User: What is the target, and where is its site?

Model: It is receptor-interacting serine/threonine-protein kinase 1-like isoform X1 from the coral Pocillopora verrucosa, possibly just one domain. Its site combines loops with neighboring helix residues.

User: Here is the target: MNYSFKDNSDTADDSPRKRRRSSSPSSSDPERNRSTAAPVKAGVPSNDELEDLSLELGGKWEELGGRLGFNQAAITCFDQDYRGLKKKAFKMLMAWKQREGFKATYKVLCDALCDKKVQCALLAEQFCCE

And the starting 90-residue minibinder: NPPISVEELSPEERAELRRIVKARMRALAEKLPPEPSPEHKDRLNEAMTKLIQEMLKRFNIEATAEDFPAMADIFEEIWHEVIAEIKAEQ

Folding the sequences together gives this model.
Amino acid sequence: MNYSFKDNSDTADDSPRKRRRSSSPSSSDPERNRSTAAPVKAGVPSNDELEDLSLELGGKWEELGGRLGFNQAAITCFDQDYRGLKKKAFKMLMAWKQREGFKATYKVLCDALCDKKVQCALLAEQFCCE
Amino acid sequence: NPPISVEELSPEERAELRRIVKARMRALAEKLPPEPSPEHKDRLNEAMTKLIQEMLKRFNIEATAEDFPAMADIFEEIWHEVIAEIKAEQ
């Protein structure tokens, strides 16, 4: 009997959970001189917050999905199964939250939105910061 | 008393945390059907999120972008232990 929180039946690979990037920038190094950016929220984004984000992502949803750990086969399935950029993004974000459970945090989402391949730092500030 | 971080938990506090969390996780796991639905998993994850917040508060740790995930990492370890123990009993 398997009771895993991350019962991601179709695309459960462990590299997407780059949550291991929890090597916090608040460790005792020079990064303490970080800019005046608003602090990232604690906790897990609500479904409504993810839906609001999906309205703003546009074509960036594929790059974000890759950064959140979906492989190309999974991205293609989202692209083929749903119509419209908002719905594709929302279904991808909900699948991420379902896969990661209580580890689907604002910090993980913020880091993904700020990634060089995604380049959505304004959305990260809007949706993940106080 | 000023808040502490998860890394500042004493060995005694860490042992107490794990004891409490493991008992609560065991009770939650025993209520799951053999093949949980997406809805069962959502309810479980909501319960775990609330329990993380309860433990942060219990041990005088602020729920920050750093310490919430740090506690969540501990919870994941304990969950794997609970699942392994339940499997061993079958």

How do they meet?

Model: Binder helices 2 and 3 face the target's loop residues V40 to V44, G101 to K103 and T105, with K97, Q98 and K107 in helices nearby. All structures and binding effects here are computed predictions, which experiments might not bear out.

User: The start is our working design, the baseline for each step. First come S to R at position 5, T to I at 49, T to Q at 64 and E to A at 76. S5 has no steady contact, T49 grazes target V44 and F102, T64 grazes target A42, and E76 forms a salt bridge with target K103. Is this a gain-of-binding variant?

Model: No, it is predicted to lose binding. The pose shifts, with I49 against target V44 and F102 and A76 against F102. Alanine cannot pair with lysine's charge, so the lost bridge may outweigh the added packing.

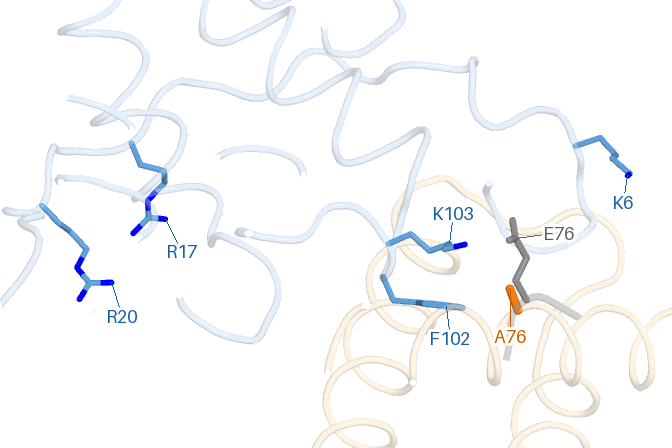
E to A at position 76 near target F102 and K103, with the old side chain gray, the new one orange and target residues blue. Throughout, dashed lines are the polar contacts of just the one model drawn; the discussion ignores those that don't recur across predictions.

User: Next are L to S at position 32, D to L at 42, N to P at 45 and E to H at 66. Loop residue L32 brushes target Y3, helix 2's D42 hydrogen-bonds to target Q98, N45 rests on target G101, and E66 is free. Is stronger binding predicted?

Model: No, it appears far weaker, with no reliable pose. Leucine's side chain cannot hydrogen-bond, and proline may disrupt helix 2.

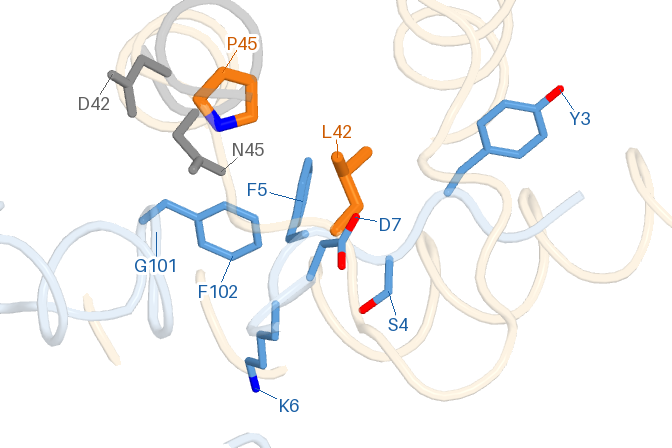
N to P at position 45 and D to L at 42, with target Y3, G101 and F102.

User: Tell me plainly whether P to I at position 34 with I to F at 52 helps or harms. P34 is a loop residue without steady contact; I52, in helix 2, lies against target F102.

Model: It harms predicted binding greatly, leaving the placement uncertain. The larger ring may crowd target F102, or the loop may need proline's rigidity.

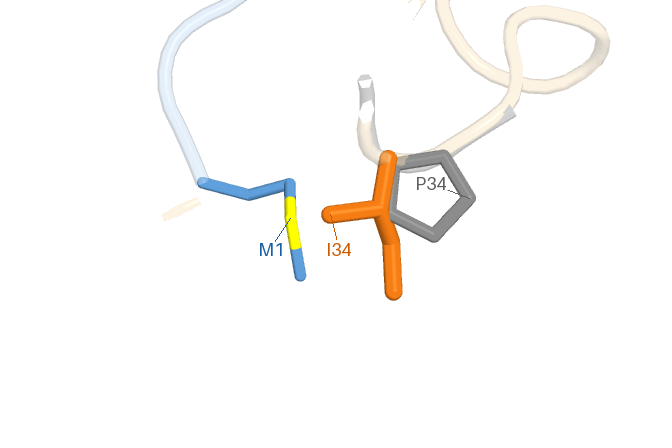
P to I at position 34, near target M1.

User: Should I expect a boost from L to A at position 32 and K to Q at 87? L32 skims target Y3, and K87, late in helix 3, has no stable partner.

Model: No, expect essentially no change, so the working design stays. A32 meets target Y3 in a shifted pose and Q87 remains free, suggesting both positions are peripheral.

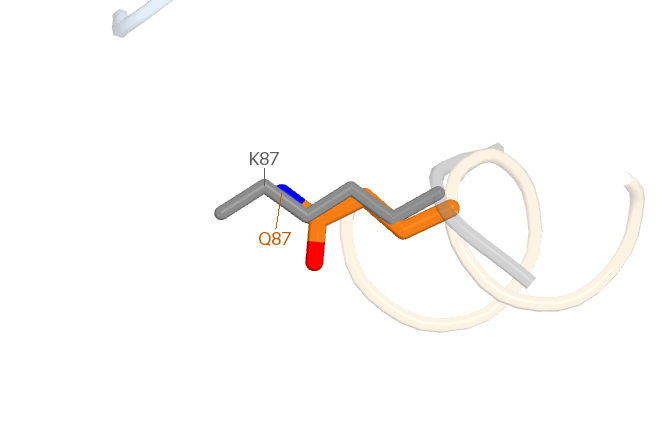
K to Q at position 87, with no target residue close enough to draw.

User: Take A to E at position 29, P to A at 33, F to M at 68 and D to E at 73. The first two lack steady contacts. In helix 3, F68 covers target G43 and T105, and D73 pairs with target K103. Does this gain binding?

Model: No, the predicted loss is large, and no dependable pose emerges. Flexible methionine may replace a flat ring poorly against glycine, though the other mutations could contribute.

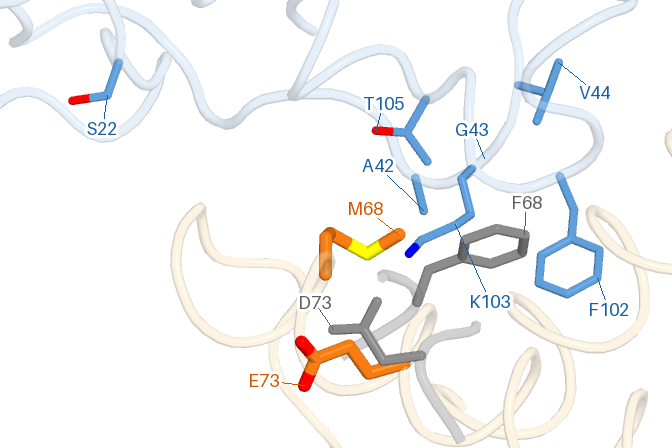
F to M at position 68 and D to E at 73, with target G43, K103 and T105.

User: Is binding predicted to strengthen with I to S at position 52, E to L at 66, F to H at 68 and A to S at 72? I52 and A72 touch target F102, F68 touches target G43 and T105, and E66 is free.

Model: No, it appears much weaker, without a trustworthy pose. Polar replacements probably erode the hydrophobic surface around target F102.

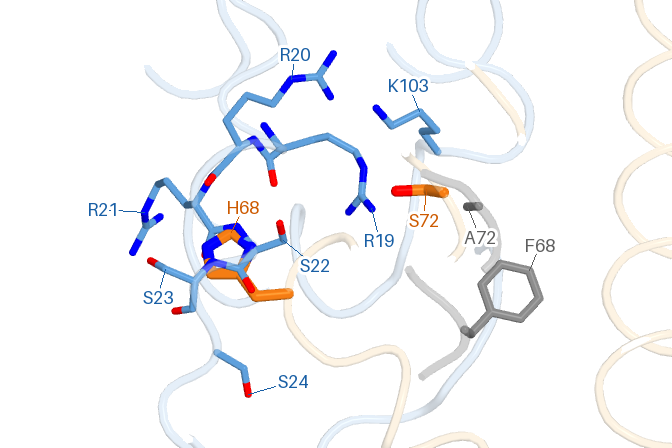
F to H at position 68 and A to S at 72, with target R19 to S24 and K103.

User: Now R to K at position 14, T to E at 64, F to Y at 68 and K to L at 87. R14 and K87 are free, T64 brushes target A42, and F68 sits on target G43 and T105. Help or harm?

Model: Large harm, in the prediction. The pose moves, and Y68 contacts target A42 to V44 and T105 while hydrogen-bonding to the F102 backbone. E64 still brushes target A42. These contacts don't explain the decline.

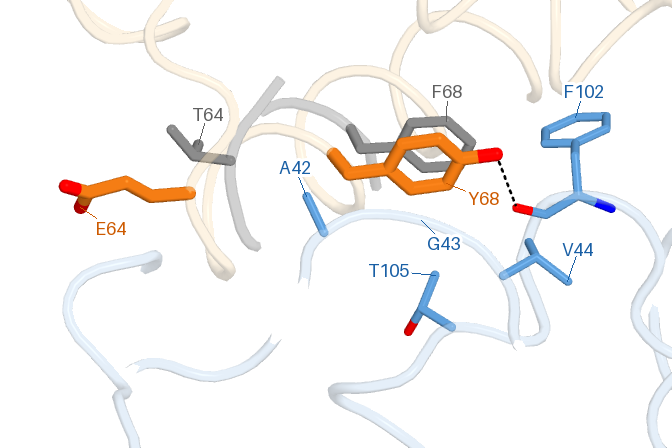
F to Y at position 68 and T to E at 64, with target A42 to V44, F102 and T105.

User: Should I expect a boost from P to N at position 38, E to F at 66, I to N at 86 and Q to N at 90? Only P38, in helix 2, touches the target, lightly at Q98.

Model: No, expect a steep decline. The pose changes, F66 reaches target K107, and N38 still grazes target Q98. The contacts offer no clear cause.

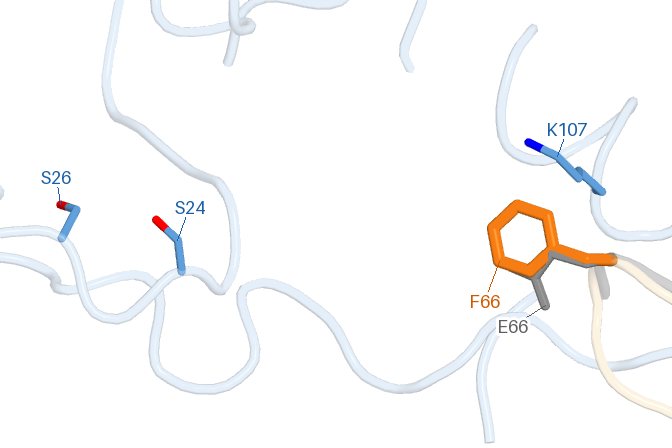
E to F at position 66, with target S24, S26 and K107.

User: Consider K to A at position 41, F to L at 68, A to T at 72 and K to R at 87. Binder K41 skims target Q98, F68 meets target G43 and T105, A72 meets target F102, and K87 is free. Is that a gain in binding?

Model: No, it is a heavy predicted loss with no settled pose. Leucine lacks the flat ring, and branched threonine may fit poorly beside target F102.

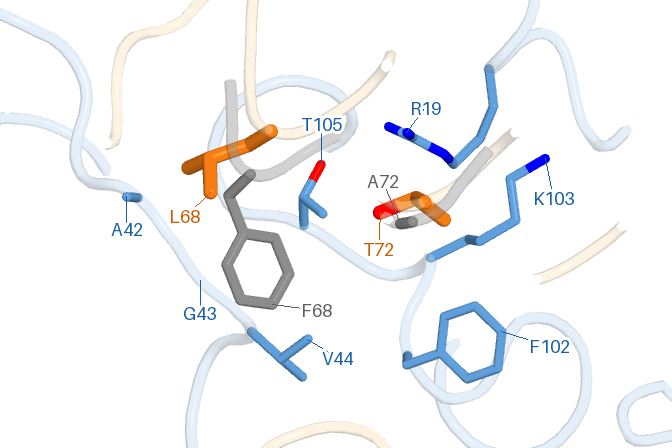
F to L at position 68 and A to T at 72, with target G43, F102 and T105.

User: Is stronger binding predicted for F to Y at position 68 with P to E at 69? F68 lies over target G43 and T105, which P69 only just reaches.

Model: Yes, it appears stronger, and both mutations enter the working design. Y68 keeps that packing, adds target A42, and hydrogen-bonds to the target F102 backbone. E69 hydrogen-bonds to target T105 and lies against K107, whose positive charge plausibly suits it. Tyrosine also appeared in a losing variant, so it can't take the credit alone.

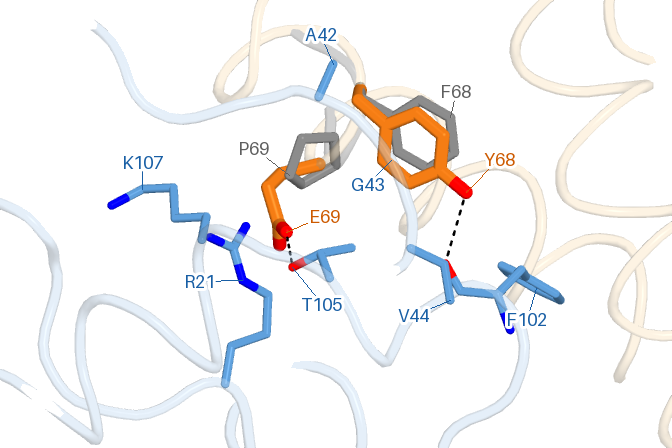
F to Y at position 68 and P to E at 69, with target A42, F102, T105 and K107.

User: Next, N to Q at position 45, M to E at 48, Y to F at 68 and E to K at 69. N45 touches target G101, M48 touches target F102, and the other two make those new hydrogen bonds. Plainly, help or harm?

Model: Severe predicted harm, with no credible pose. Position 68 loses its hydroxyl, E48 puts charge by a hydrophobic ring, and K69 may repel target K107.

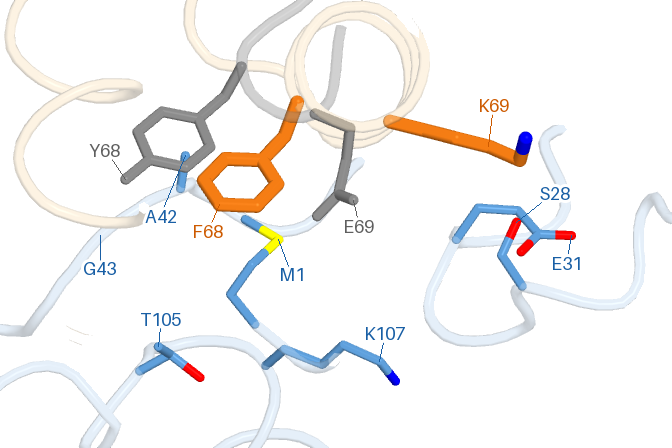
Y to F at position 68 and E to K at 69, with target G43, T105 and K107.

User: Should I expect a boost from K to R at position 41 and D to N at 42? In the working design, K41 rests on target Y3 and D42 grazes target Q98.

Model: No, expect about the same binding. Both replacements keep those contacts, probably because their shapes are similar. Neither is carried forward.

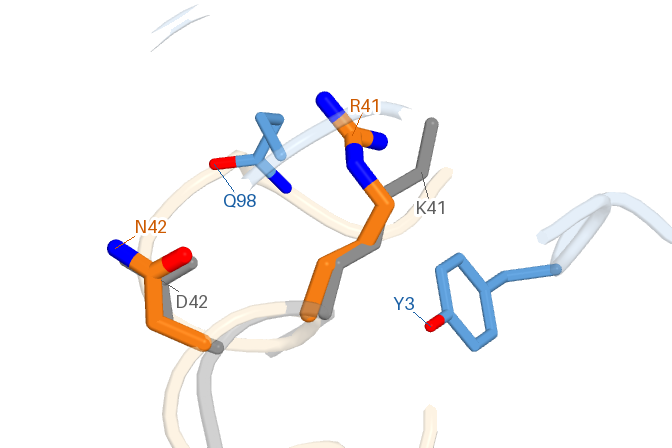
K to R at position 41 and D to N at 42, with target Y3 and Q98.

User: Then K to E at position 41, A to M at 65 and 72, and E to D at 76. These touch target Y3, V40, F102 and K103 respectively, with E76 also on target M1 and F102. Does the variant gain binding?

Model: No, it loses predicted binding. D76 keeps its salt bridge but leaves target F102, M65 moves to target K107, and M72 spreads onto target K103 and T105. D42 gains a bridge to target K97, but Y68 loses its hydrogen bond and much of its packing. The bulky methionines may push helix 3 out of place.

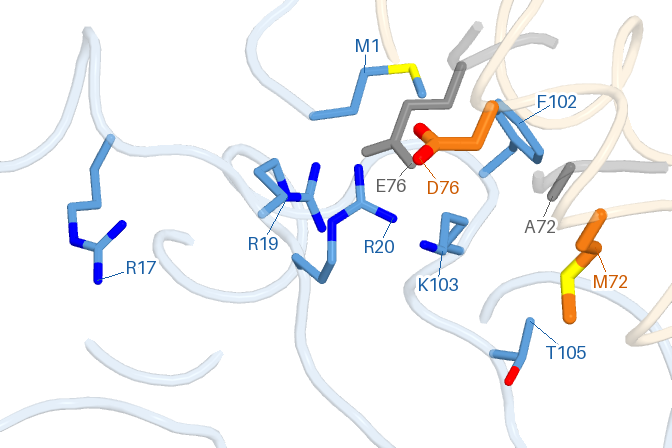
E to D at position 76 and A to M at 72, with target F102, K103 and T105.

User: Is K to Y at position 41 with A to S at 65 predicted to bind more strongly? K41 contacts target Y3, and A65, in helix 3, contacts target V40.

Model: No, it appears comparable, and the working design stands. Y41 meets target K6 instead, while S65, probably small enough to fit, stays on target V40.

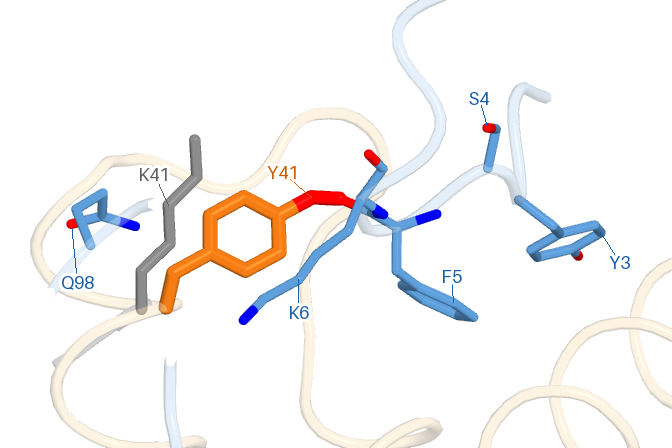
K to Y at position 41, with target Y3 to K6 and Q98.

User: Do K to F at position 41, M to I at 48, E to D at 69 and F to W at 75 help or harm? K41 touches target Y3, M48 and F75 flank target F102, and E69 engages target T105 and K107.

Model: They harm predicted binding badly. The replacements keep their partners, but the pose shifts, I52 leaves target F102, and Y68 loses its backbone hydrogen bond. Reshaping the pocket around that ring may displace its neighbors.

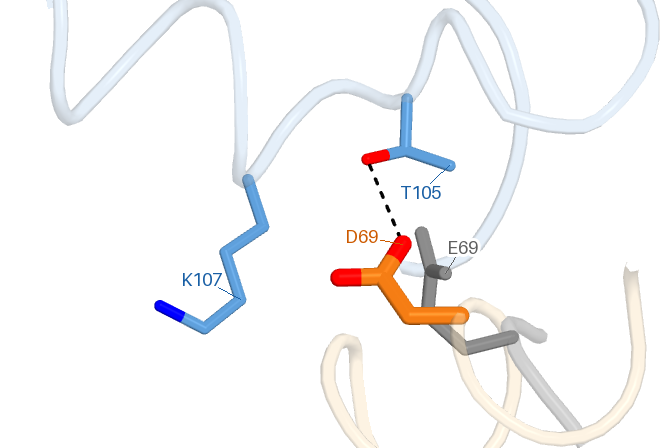
E to D at position 69, with target T105 and K107.

User: Should I expect a boost from T to M at position 64, Y to S at 68, H to I at 80 and K to Y at 87? T64 brushes target A42, Y68 bonds to the target F102 backbone, H80 is free, and K87 now touches target F5.

Model: No, expect a sharp decline and an uncertain pose. Serine keeps a hydroxyl but probably lacks tyrosine's reach and packing surface.

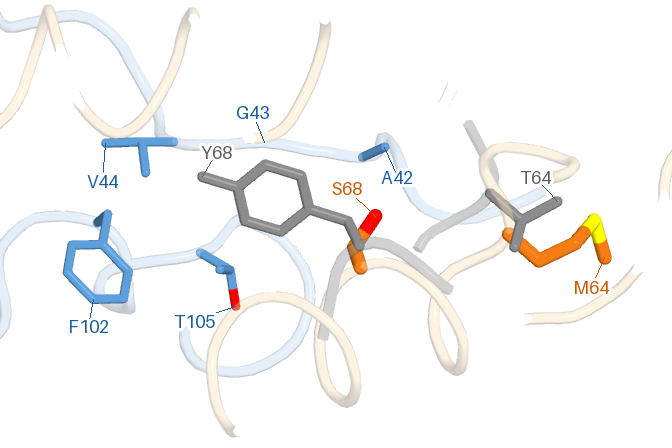
Y to S at position 68 and T to M at 64, with target A42, G43, F102 and T105.

User: What about P to N at position 34, A to L at 65, F to L at 75 and E to Y at 77? A65 meets target V40, F75 meets target F102, and the others are free. Is binding gained?

Model: No, much is predicted to be lost, with no clear placement. Leucine may be too large at 65 and too small at 75.

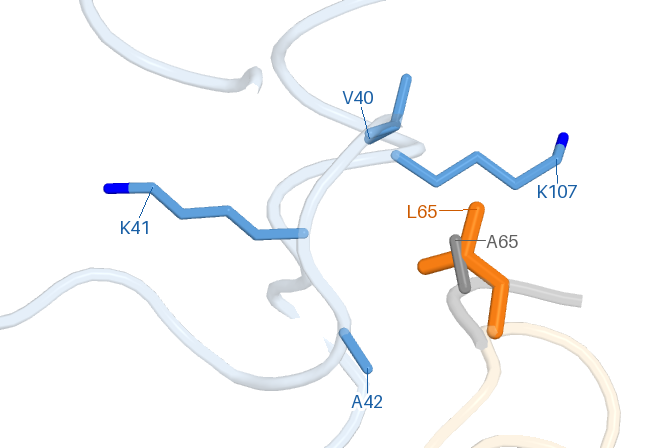
A to L at position 65, with target V40 to A42 and K107.

User: Is binding predicted to strengthen with Y to M at position 68, E to K at 69, F to L at 75 and E to Y at 76? The originals engage the target's F102 backbone, T105, F102 ring and K103 respectively.

Model: No, it appears far weaker, and the pose is unresolved. Helix 3 gives up aromatic packing and acids that face target lysines, and either could matter.

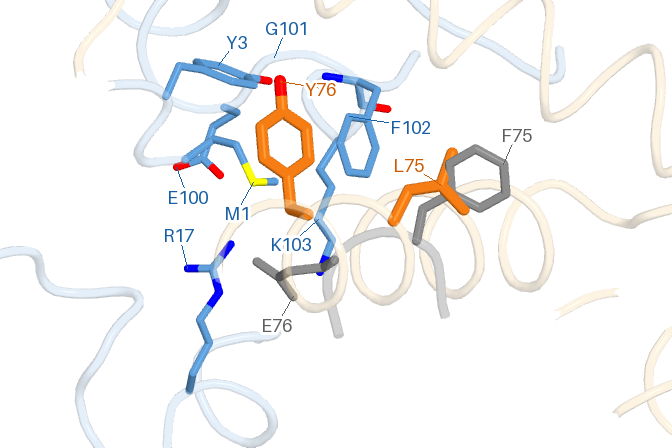
E to Y at position 76 and F to L at 75, with target F102 and K103.

User: Take P to D at position 38, D to N at 42, A to Y at 63 and W to Y at 79. P38 and D42 graze target Q98, loop residue A63 grazes target A42, and W79 lies on target Y3, hydrogen-bonding to the N2 backbone. Help or harm?

Model: They help predicted binding, and all join the working design. In a shifted pose, D38 and K41 contact target Q98, N42 hydrogen-bonds to it, and N45 bonds to its backbone. Y63 takes over packing on target A42 from Y68 and hydrogen-bonds to that residue's backbone, while Y79 has no steady contact. The added bonds probably outweigh the contacts lost at the target's N-terminus. No mutation is isolated, and N42 was earlier part of a neutral pair.

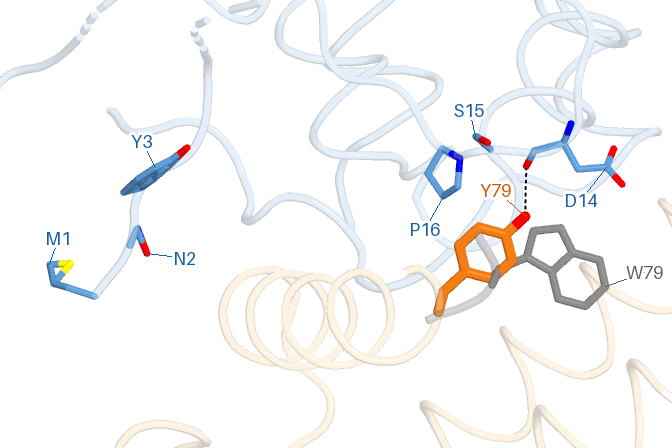
W to Y at position 79, with target M1, N2 and Y3.

User: Which design is best overall?

Model: That one, predicted to bind far better than the start, with a confident interface. It carries D38, N42, Y63, Y68, E69 and Y79: NPPISVEELSPEERAELRRIVKARMRALAEKLPPEPSDEHKNRLNEAMTKLIQEMLKRFNIEYTAEDYEAMADIFEEIYHEVIAEIKAEQ

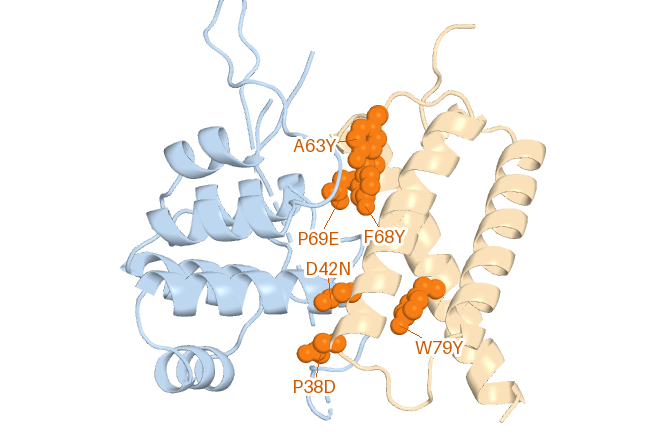
The final complex, with the target pale blue, the binder pale orange and side chains that differ from the start as orange spheres.

User: What does this target want from a binder?

Model: The predictions favor a hydrophobic pocket for target F102, built from binder M48, I52, A72 and F75. Around it, they favor tyrosines at 63 and 68 that bond to the target's loop backbones, acids at 69, 73 and 76 facing target K107 and K103, and polar residues at 38, 42 and 45 around target Q98. Position 65 seems to suit a small side chain, while 41 tolerates some variety.

They disfavor polar or resized pocket residues, nonaromatic residues at 68, lysine at 69, bulk at 65 and proline at 45. Because the mutations came in groups, these preferences are inferences.